# Editing a minibinder against ribosomal RNA small subunit methyltransferase C

A histidine on a surface loop, offering both a flat ring and hydrogen-bonding nitrogens, marks this site on the target, bacterial ribosomal RNA small subunit methyltransferase C. All structures and effects here come from computational assessment of the interface, not from experiment.

Target sequence: MSHYYDAHPDAATDEKEITYAYQQHQLHLTTDAGVFSRDQVDFGSDLLVHTFLNAHPPGQIKTIVDVGCGYGPIGLMLAKVAPHDHVTMLDVNHRALGLAEKNAQRNQLSNVTIKESDGLSQIADETQQYVVTNPPIRAGKQVVHQIFVDAHRVLEANGELYVVIQKKQGMPSAKKKMETIFGNVESIKNSKGYHILKSVKS

Starting binder, 76 residues: MIRIYFDPAGRLVIEIEFNLRVGGITYRVVIRITIRTSADGTTIRFIIKIWIIAPNGRTRFFLFVINIDLRRLLRR

Folding the sequences together gives this model.
């Protein structure tokens, strides 16, 4: 019965440590009952990490924003694999942000900024090369689609948005919305009902 | 090293990379500056990203956004 942040955060806390591996890289992550994949990193998040790093392996120094970062599996792994990149990790949930900060410190990651933000509201226009998100489906379609609108705003020219979303959780409408905003969208990976959607800002 | 180019949107990008010795330690510094003008020609926006990379691979990052209103400069 644990939750992300609420007005009466007296839910029982049952912290658990998990290991998240990508190639030779390993993170030790603390989770609790308020996160939706306590025993291992959720498949969608892992698929997004693999897909992004396959397209953009470490090399050219870049800026990345992880929107809805949770306890940090996506943003922290991207920061771990490419230690010269800078990853900004955003969420509205204070409990999740506390876990993400704990996890960054635990894994000695200095190339991250972890910050409270309603979607991308705290990110300045045209400052980011990449935006990645496993978006908050439970917050509703309007909230999810607003993230896509704001991703276009914060991305610089030639910047890219990556979204992981299940077909049964609104992938078709997300794809249509991204096409409307960016003028392009592509499903670049489809595995076990999860799609990685990509749009490029021109 | 200095690279100067225009991005796909026609904005000027200046990328500077050099080593800097401070207190006996050599840091790699990468600076990327993007300069754009508003569509109405009244403002200049500088987006300045700085990475400072220590020999152990630890990196600090700084971002500065500077908006300059040219209307005051051109007023008669």
């Amino acid at each position: 019965m644990s939750h992300y942040y609420d007005a009466h955060p007296d839910a029982a806390t049952d912290e658990k440590e998990i290991t998240y591996a990508y190639q030779q890289h390993q993170l030790h992550l603390t989770t609790d009952a308020g996160v939706f994949s306590r025993d291992q990193v959720d498949f969608g998040s892992d698929l997004l990490v693999h897909t992004f790093l396959n397209a953009h392996p470490p090399g050219q120094i870049k800026t990345i924003v992880d929107v809805g970062c949770g306890y940090g599996p996506i943003g922290l792994m991207l920061a771990k694999v490419a230690p010269h990149d800078h990853v900004t990790m955003l969420d509205v949930n204070h409990r999740a942000l506390g876990l993400a900060e704990k996890n960054a410190q635990r894994n000695q990651l200095s190339n991250v900024t972890i910050k409270e933000s309603d979607g991308l509201s705290q990110i300045a226009d045209e400052t980011q090369q990449y935006v990645v998100t496993n978006p908050p489906i439970r917050a509703g379609k309007q909230v999810v689609h607003q993230i896509f609108v704001d991703a276009h705003r914060v991305l610089e020219a030639n910047g890219e948005l990556y979204v992981v979303i299940q077909k049964k959780q609104g992938m078709p409408s997300a794809k249509k919305k991204m096409e409307t905003i960016f003028g392009n969208v592509e499903s670049i990976k489809n595995s076990k009902g999860y799609h990685i959607l990509k749009s490029v800002k021109s | 090293m200095i690279r100067i180019y225009f991005d796909p949107a026609g904005r000027l990008v200046i990328e500077i990379e050099f080593n800097l010795r401070v207190g006996g330690i050599t840091y790699r510094v990468v600076i990327r500056i993007t300069i754009r003008t508003s569509a109405d020609g009244t403002t200049i926006r500088f987006i300045i990203k700085i990475w400072i990379i220590a020999p152990n691979g630890r990196t600090r990052f700084f971002l500065f956004v500077i908006n300059i209103d040219l209307r005051r400069l051109l007023r008669r």

That histidine is the target's His84. The binder lays its strands across it and across the target's Ile61, Thr63 and Thr127, reaching an acidic patch formed by Asp125, Glu126 and Glu156. Each step edits the best design so far, called the parent, and is judged against it.

## Glutamine in place of Arg11

What does glutamine do in place of the binder's Arg11, on strand 2?

Predicted binding stays about the same, and the parent is kept. Arginine forms a salt bridge with the target's Glu126, whereas neutral glutamine only grazes Glu126 and Ala157. The bridge seems dispensable, perhaps because the binder's Arg36 also pairs with Glu126.

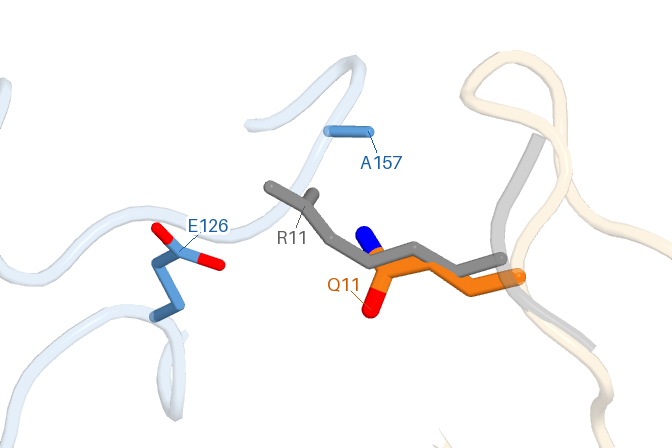
Glutamine (orange) in place of Arg11 (gray), with the target's Glu126 and Ala157 in blue. Each close-up shows one of several predicted models, with close polar atoms joined by dashes; only those that persist from model to model count as bonds in the text.

## Serine in place of Lys49

How does the design fare with serine in place of Lys49, on strand 4?

It is a poorer predicted binder, so lysine stays. Lysine lies against the target's Thr63, hydrogen-bonds to it and to the Thr127 backbone, and forms a salt bridge with Glu156. Serine, short and uncharged, holds no lasting contact.

The binder's Arg32 picks up a bridge to Glu156 but loses its hydrogen bonds to the target's Gln129 and Ile61 backbone. Binder Trp51 also loses its bond to the His84 backbone, suggesting that lysine helps seat its neighbours.

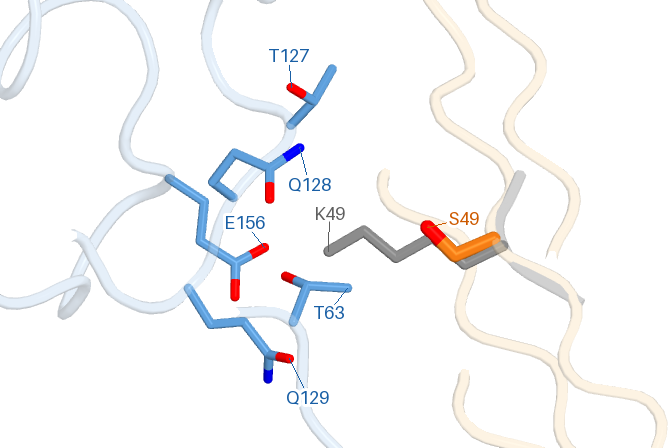
Serine in place of Lys49, with the target's Thr63, Thr127 and Glu156.

## Glutamine in place of Ile47

What follows from glutamine in place of Ile47, also on strand 4?

A poorer predicted binder results, and the edit is dropped. Isoleucine rests against the target's Glu126 and Thr127. Glutamine keeps the Thr127 contact and hydrogen-bonds to Glu156, while the binder's Arg11 loses its bridge to Glu126. The new bond may not repay the cost of stripping water from a polar amide.

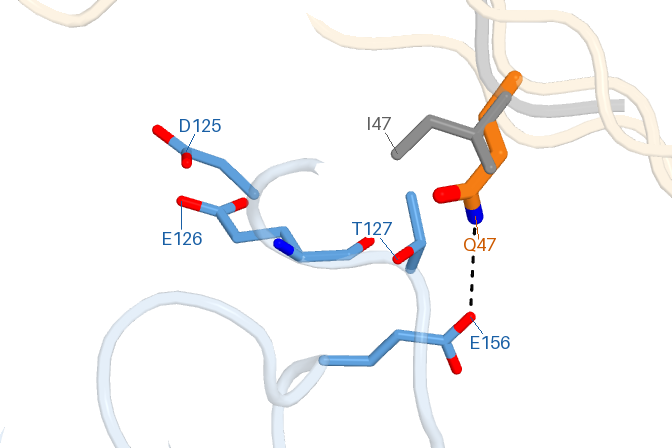
Glutamine in place of Ile47, with the target's Glu126, Thr127 and Glu156.

## Lysine in place of Arg11

How does lysine in place of Arg11 compare?

It is neither a better nor a poorer predicted binder, and the parent stands. Lysine keeps the positive charge but not the salt bridge to the target's Glu126, and it finds no other regular partner. Again, that bridge appears to add little.

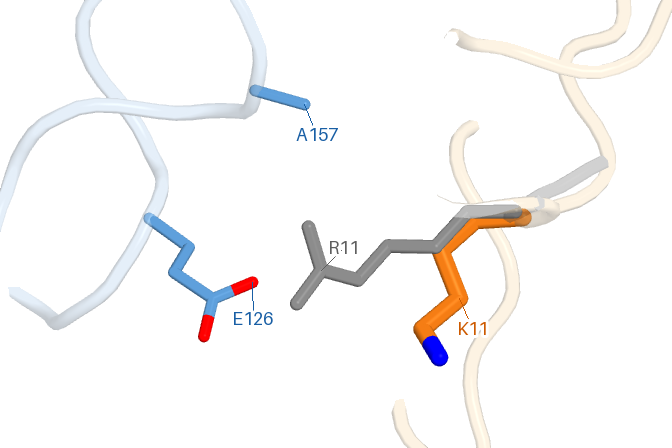
Lysine in place of Arg11, with the target's Glu126 and Ala157.

## Asparagine in place of Lys49

What happens with asparagine in place of Lys49?

The design becomes a far poorer predicted binder and is set aside. It cannot be placed reliably on the target, so there are no new contacts to read. Asparagine probably lacks the reach to link the target's Thr63 and Thr127, and it has no charge to offer Glu156.

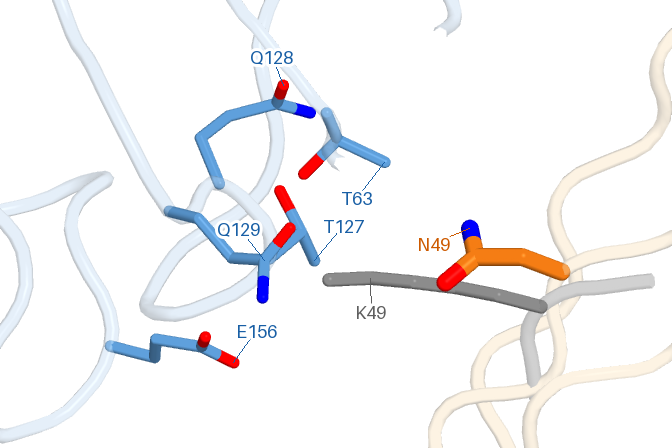
Asparagine in place of Lys49, with the target's Thr63, Thr127 and Glu156.

## Phenylalanine in place of Arg28

What is the effect of phenylalanine in place of Arg28, on strand 3?

Predicted binding is essentially unchanged, and arginine remains. It only brushes the target's Ile61 and His84, and the aromatic ring settles against neither. The position seems too peripheral for this change of chemistry to matter.

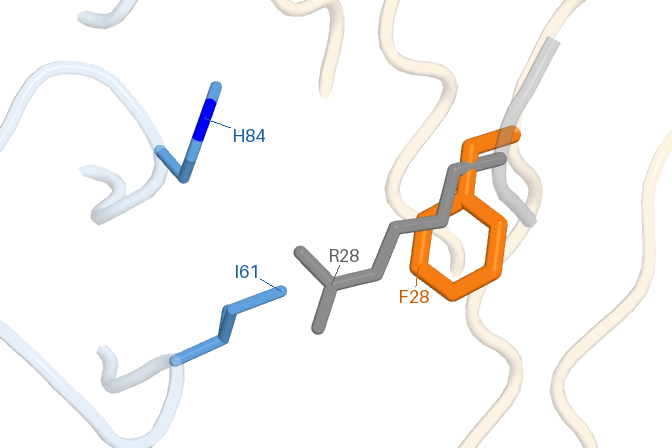
Phenylalanine in place of Arg28, with the target's Ile61 and His84.

## Tryptophan in place of Arg11

Where does tryptophan in place of Arg11 leave the design?

As a predicted binder it is level with the parent, which is retained. The salt bridge to the target's Glu126 goes, and the large ring makes no consistent contact. With an amide, an amine and an aromatic ring all tolerated, the target seems to ask little of this position.

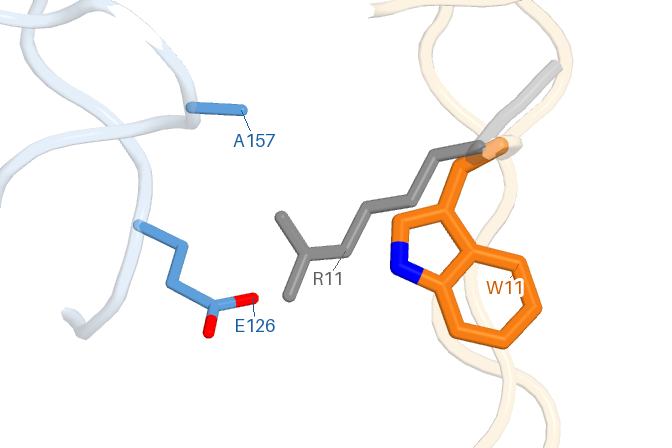
Tryptophan in place of Arg11, with the target's Glu126 and Ala157.

## Phenylalanine in place of Arg32

What comes of phenylalanine in place of Arg32, on strand 3?

This is a better predicted binder, and it becomes the parent. Arginine hydrogen-bonds to the target's Gln129 and Ile61 backbone, while phenylalanine has no persistent target contact. Elsewhere, the binder's Arg58 comes to rest on the target's Ser110, and binder Thr59 loses its hydrogen bonds to the target's His84 and Pro83 backbone.

These contacts do not explain the gain. Phenylalanine suits strands and may steady the sheet or shift how it sits, but that is conjecture.

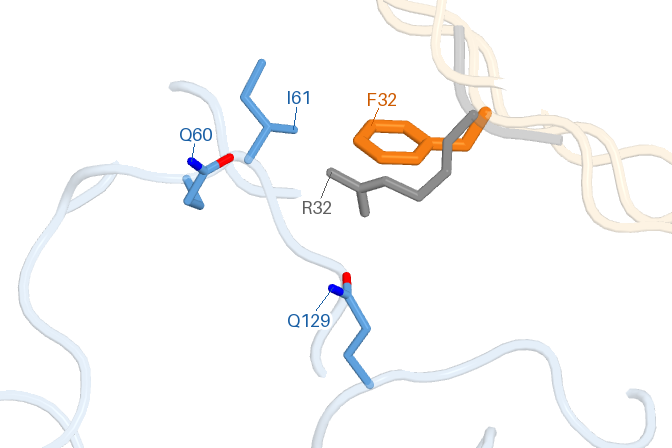
Phenylalanine in place of Arg32, with the target's Gln60, Ile61 and Gln129.

## Arginine in place of Lys49

How does the new parent respond to arginine in place of Lys49?

The edit makes it a far poorer predicted binder and is discarded. No dependable bound arrangement emerges, even though the charge is conserved. A plausible reading is that arginine's broad, flat tip cannot fit where lysine's compact amine meets the target's Thr63, Thr127 and Glu156.

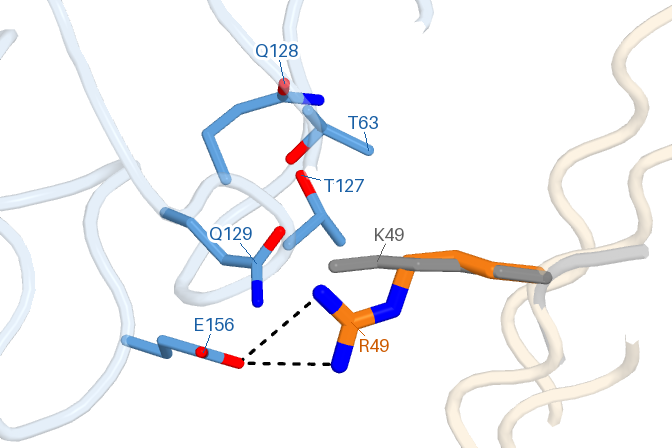
Arginine in place of Lys49, with the target's Thr63, Thr127 and Glu156.

## Asparagine in place of Lys49, alongside Phe32

What does asparagine in place of Lys49 do now that the binder carries Phe32?

Once more the result is a far poorer predicted binder, and lysine is kept. The binder's placement is again uncertain. Phe32 apparently cannot make up for lysine's links to the target's Thr63, Thr127 and Glu156.

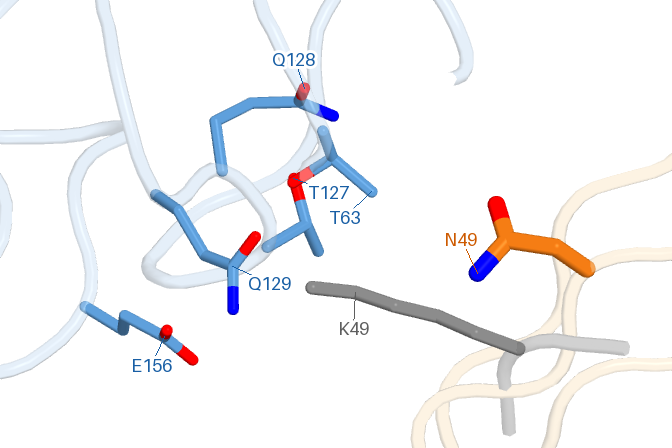
Asparagine in place of Lys49, with the target's Thr63, Thr127, Gln128, Gln129 and Glu156.

## Leucine in place of Val30

What about leucine in place of Val30, on strand 3?

The two designs are comparable predicted binders, so valine stays. Either side chain sits against the target's Ile61. Valine seems to satisfy this hydrophobic contact already, leaving little for an extra carbon to add.

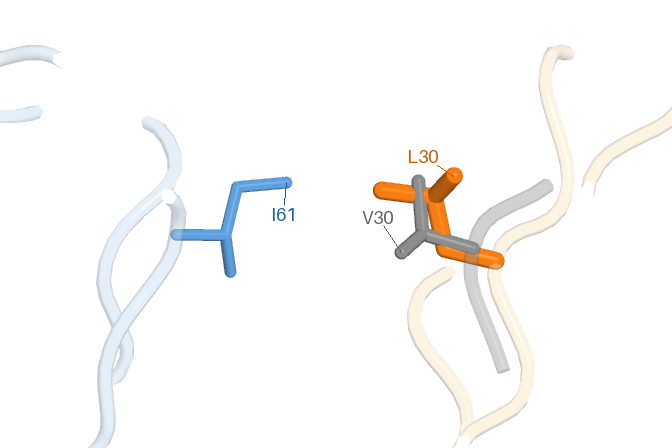
Leucine in place of Val30, with the target's Ile61.

## Aspartate in place of Gly57

How does aspartate in place of Gly57, on strand 5, turn out?

It yields a better predicted binder and is carried forward with Phe32. Glycine, lacking a side chain, scarcely reaches the target's Pro83 and His84. Aspartate lies against His84 and hydrogen-bonds to it. A carboxylate is a good acceptor for a histidine ring's NH, so this direct contact likely accounts for the gain.

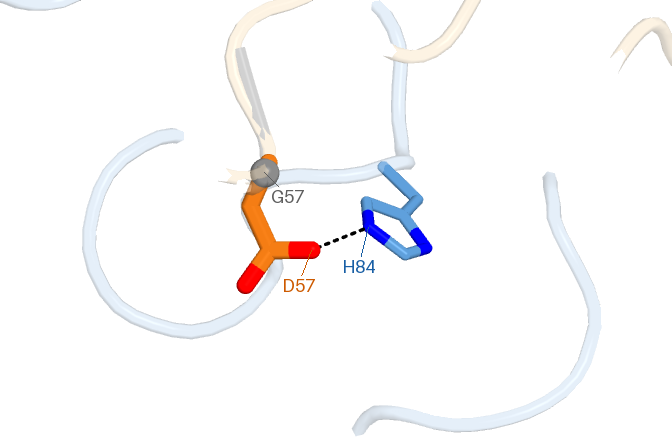
Aspartate in place of Gly57, with the target's His84.

## Tyrosine in place of Arg58

What does tyrosine do in place of Arg58, the next residue on strand 5?

Predicted binding holds about steady, and the parent is unchanged. Arginine leans on the target's Ser110 and hydrogen-bonds to the Gln108 backbone. Tyrosine keeps only the Ser110 contact, which suggests that the hydrogen bond is worth little.

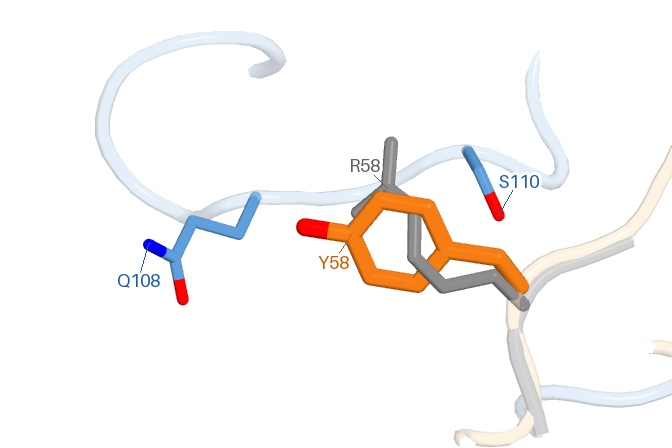
Tyrosine in place of Arg58, with the target's Gln108 and Ser110.

## Alanine in place of Arg58

And alanine in place of Arg58?

This too is about as good a predicted binder as the parent, which stays. Alanine gives up the bond to the target's Gln108 and only skims Ser110. Since a methyl group serves as well as either large side chain, neither side-chain contact appears to carry much weight.

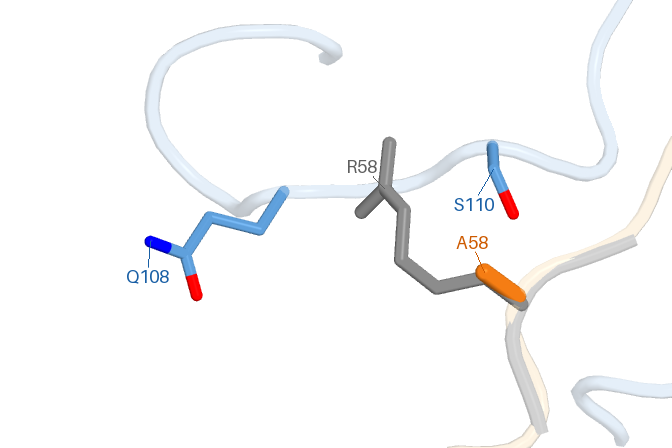
Alanine in place of Arg58, with the target's Gln108 and Ser110.

## Leucine in place of Ile47

What results from leucine in place of Ile47, on strand 4?

The design is a better predicted binder and takes over as the parent. Isoleucine touches the target's Glu126 and Thr127, whereas leucine fits against Thr127 and Glu156. The binder's Arg11 moves its salt bridge from Glu126 to Glu156, and its Arg45 gains a hydrogen bond to the Glu126 backbone.

Leucine branches one carbon farther from the main chain, which may fit this surface more closely. Glutamine also reaches Glu156 yet does worse in an earlier parent, so both shape and nonpolar character probably matter.

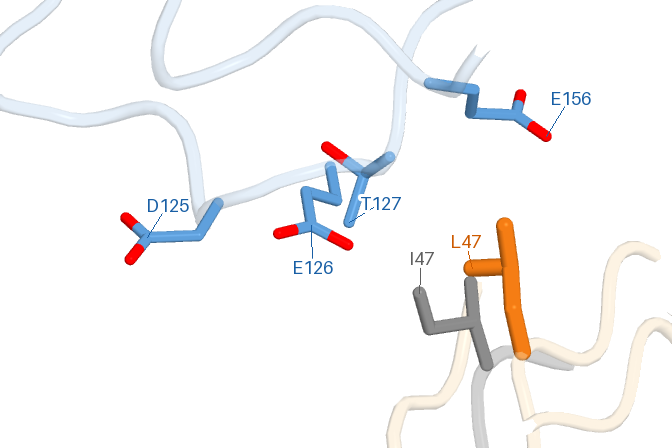
Leucine in place of Ile47, with the target's Glu126, Thr127 and Glu156.

## Phe32, Leu47 and Asp57 together

The best design carries phenylalanine in place of Arg32, leucine in place of Ile47 and aspartate in place of Gly57. It is a far better predicted binder than the starting design, and its interface is modelled with confidence.

Final sequence: MIRIYFDPAGRLVIEIEFNLRVGGITYRVVIFITIRTSADGTTIRFLIKIWIIAPNDRTRFFLFVINIDLRRLLRR

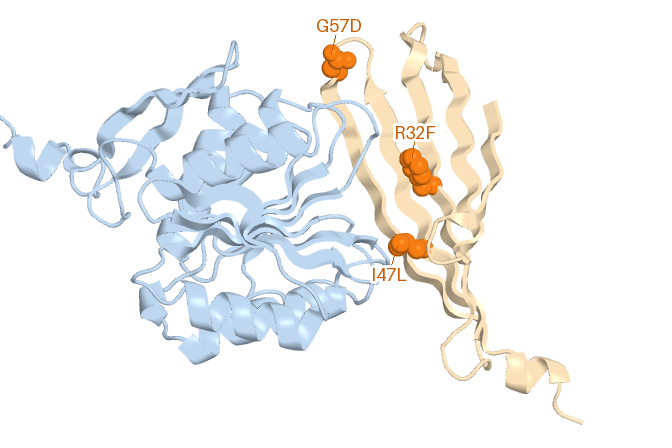
The whole final complex, with the target pale blue, the binder pale orange and the side chains that differ from the start as orange spheres.

What does this target want from a binder?

Above all, the predictions favor lysine at binder position 49, joining the target's Thr63, Thr127 and Glu156. They also favor a nonpolar side chain at 47, with leucine the best tried, and aspartate at 57 to engage the target's His84. Phenylalanine is preferred to arginine at 32, for reasons the contacts leave open.

Around these, the binder's Val30, Trp51, Ile53, Phe61 and Leu63 form a hydrophobic face over the target's Ile61, Thr63, His84, His86 and Thr127, while its Arg36 and Arg45 meet the acidic loop. Of these, only Val30 is varied, and leucine serves equally well. Binder positions 11, 28 and 58 tolerate every replacement tried, so a modelled salt bridge or hydrogen bond need not be an important one.

The predictions argue against a polar amide at 47, against shorter neutral residues at 49, and against treating arginine as a substitute for that lysine.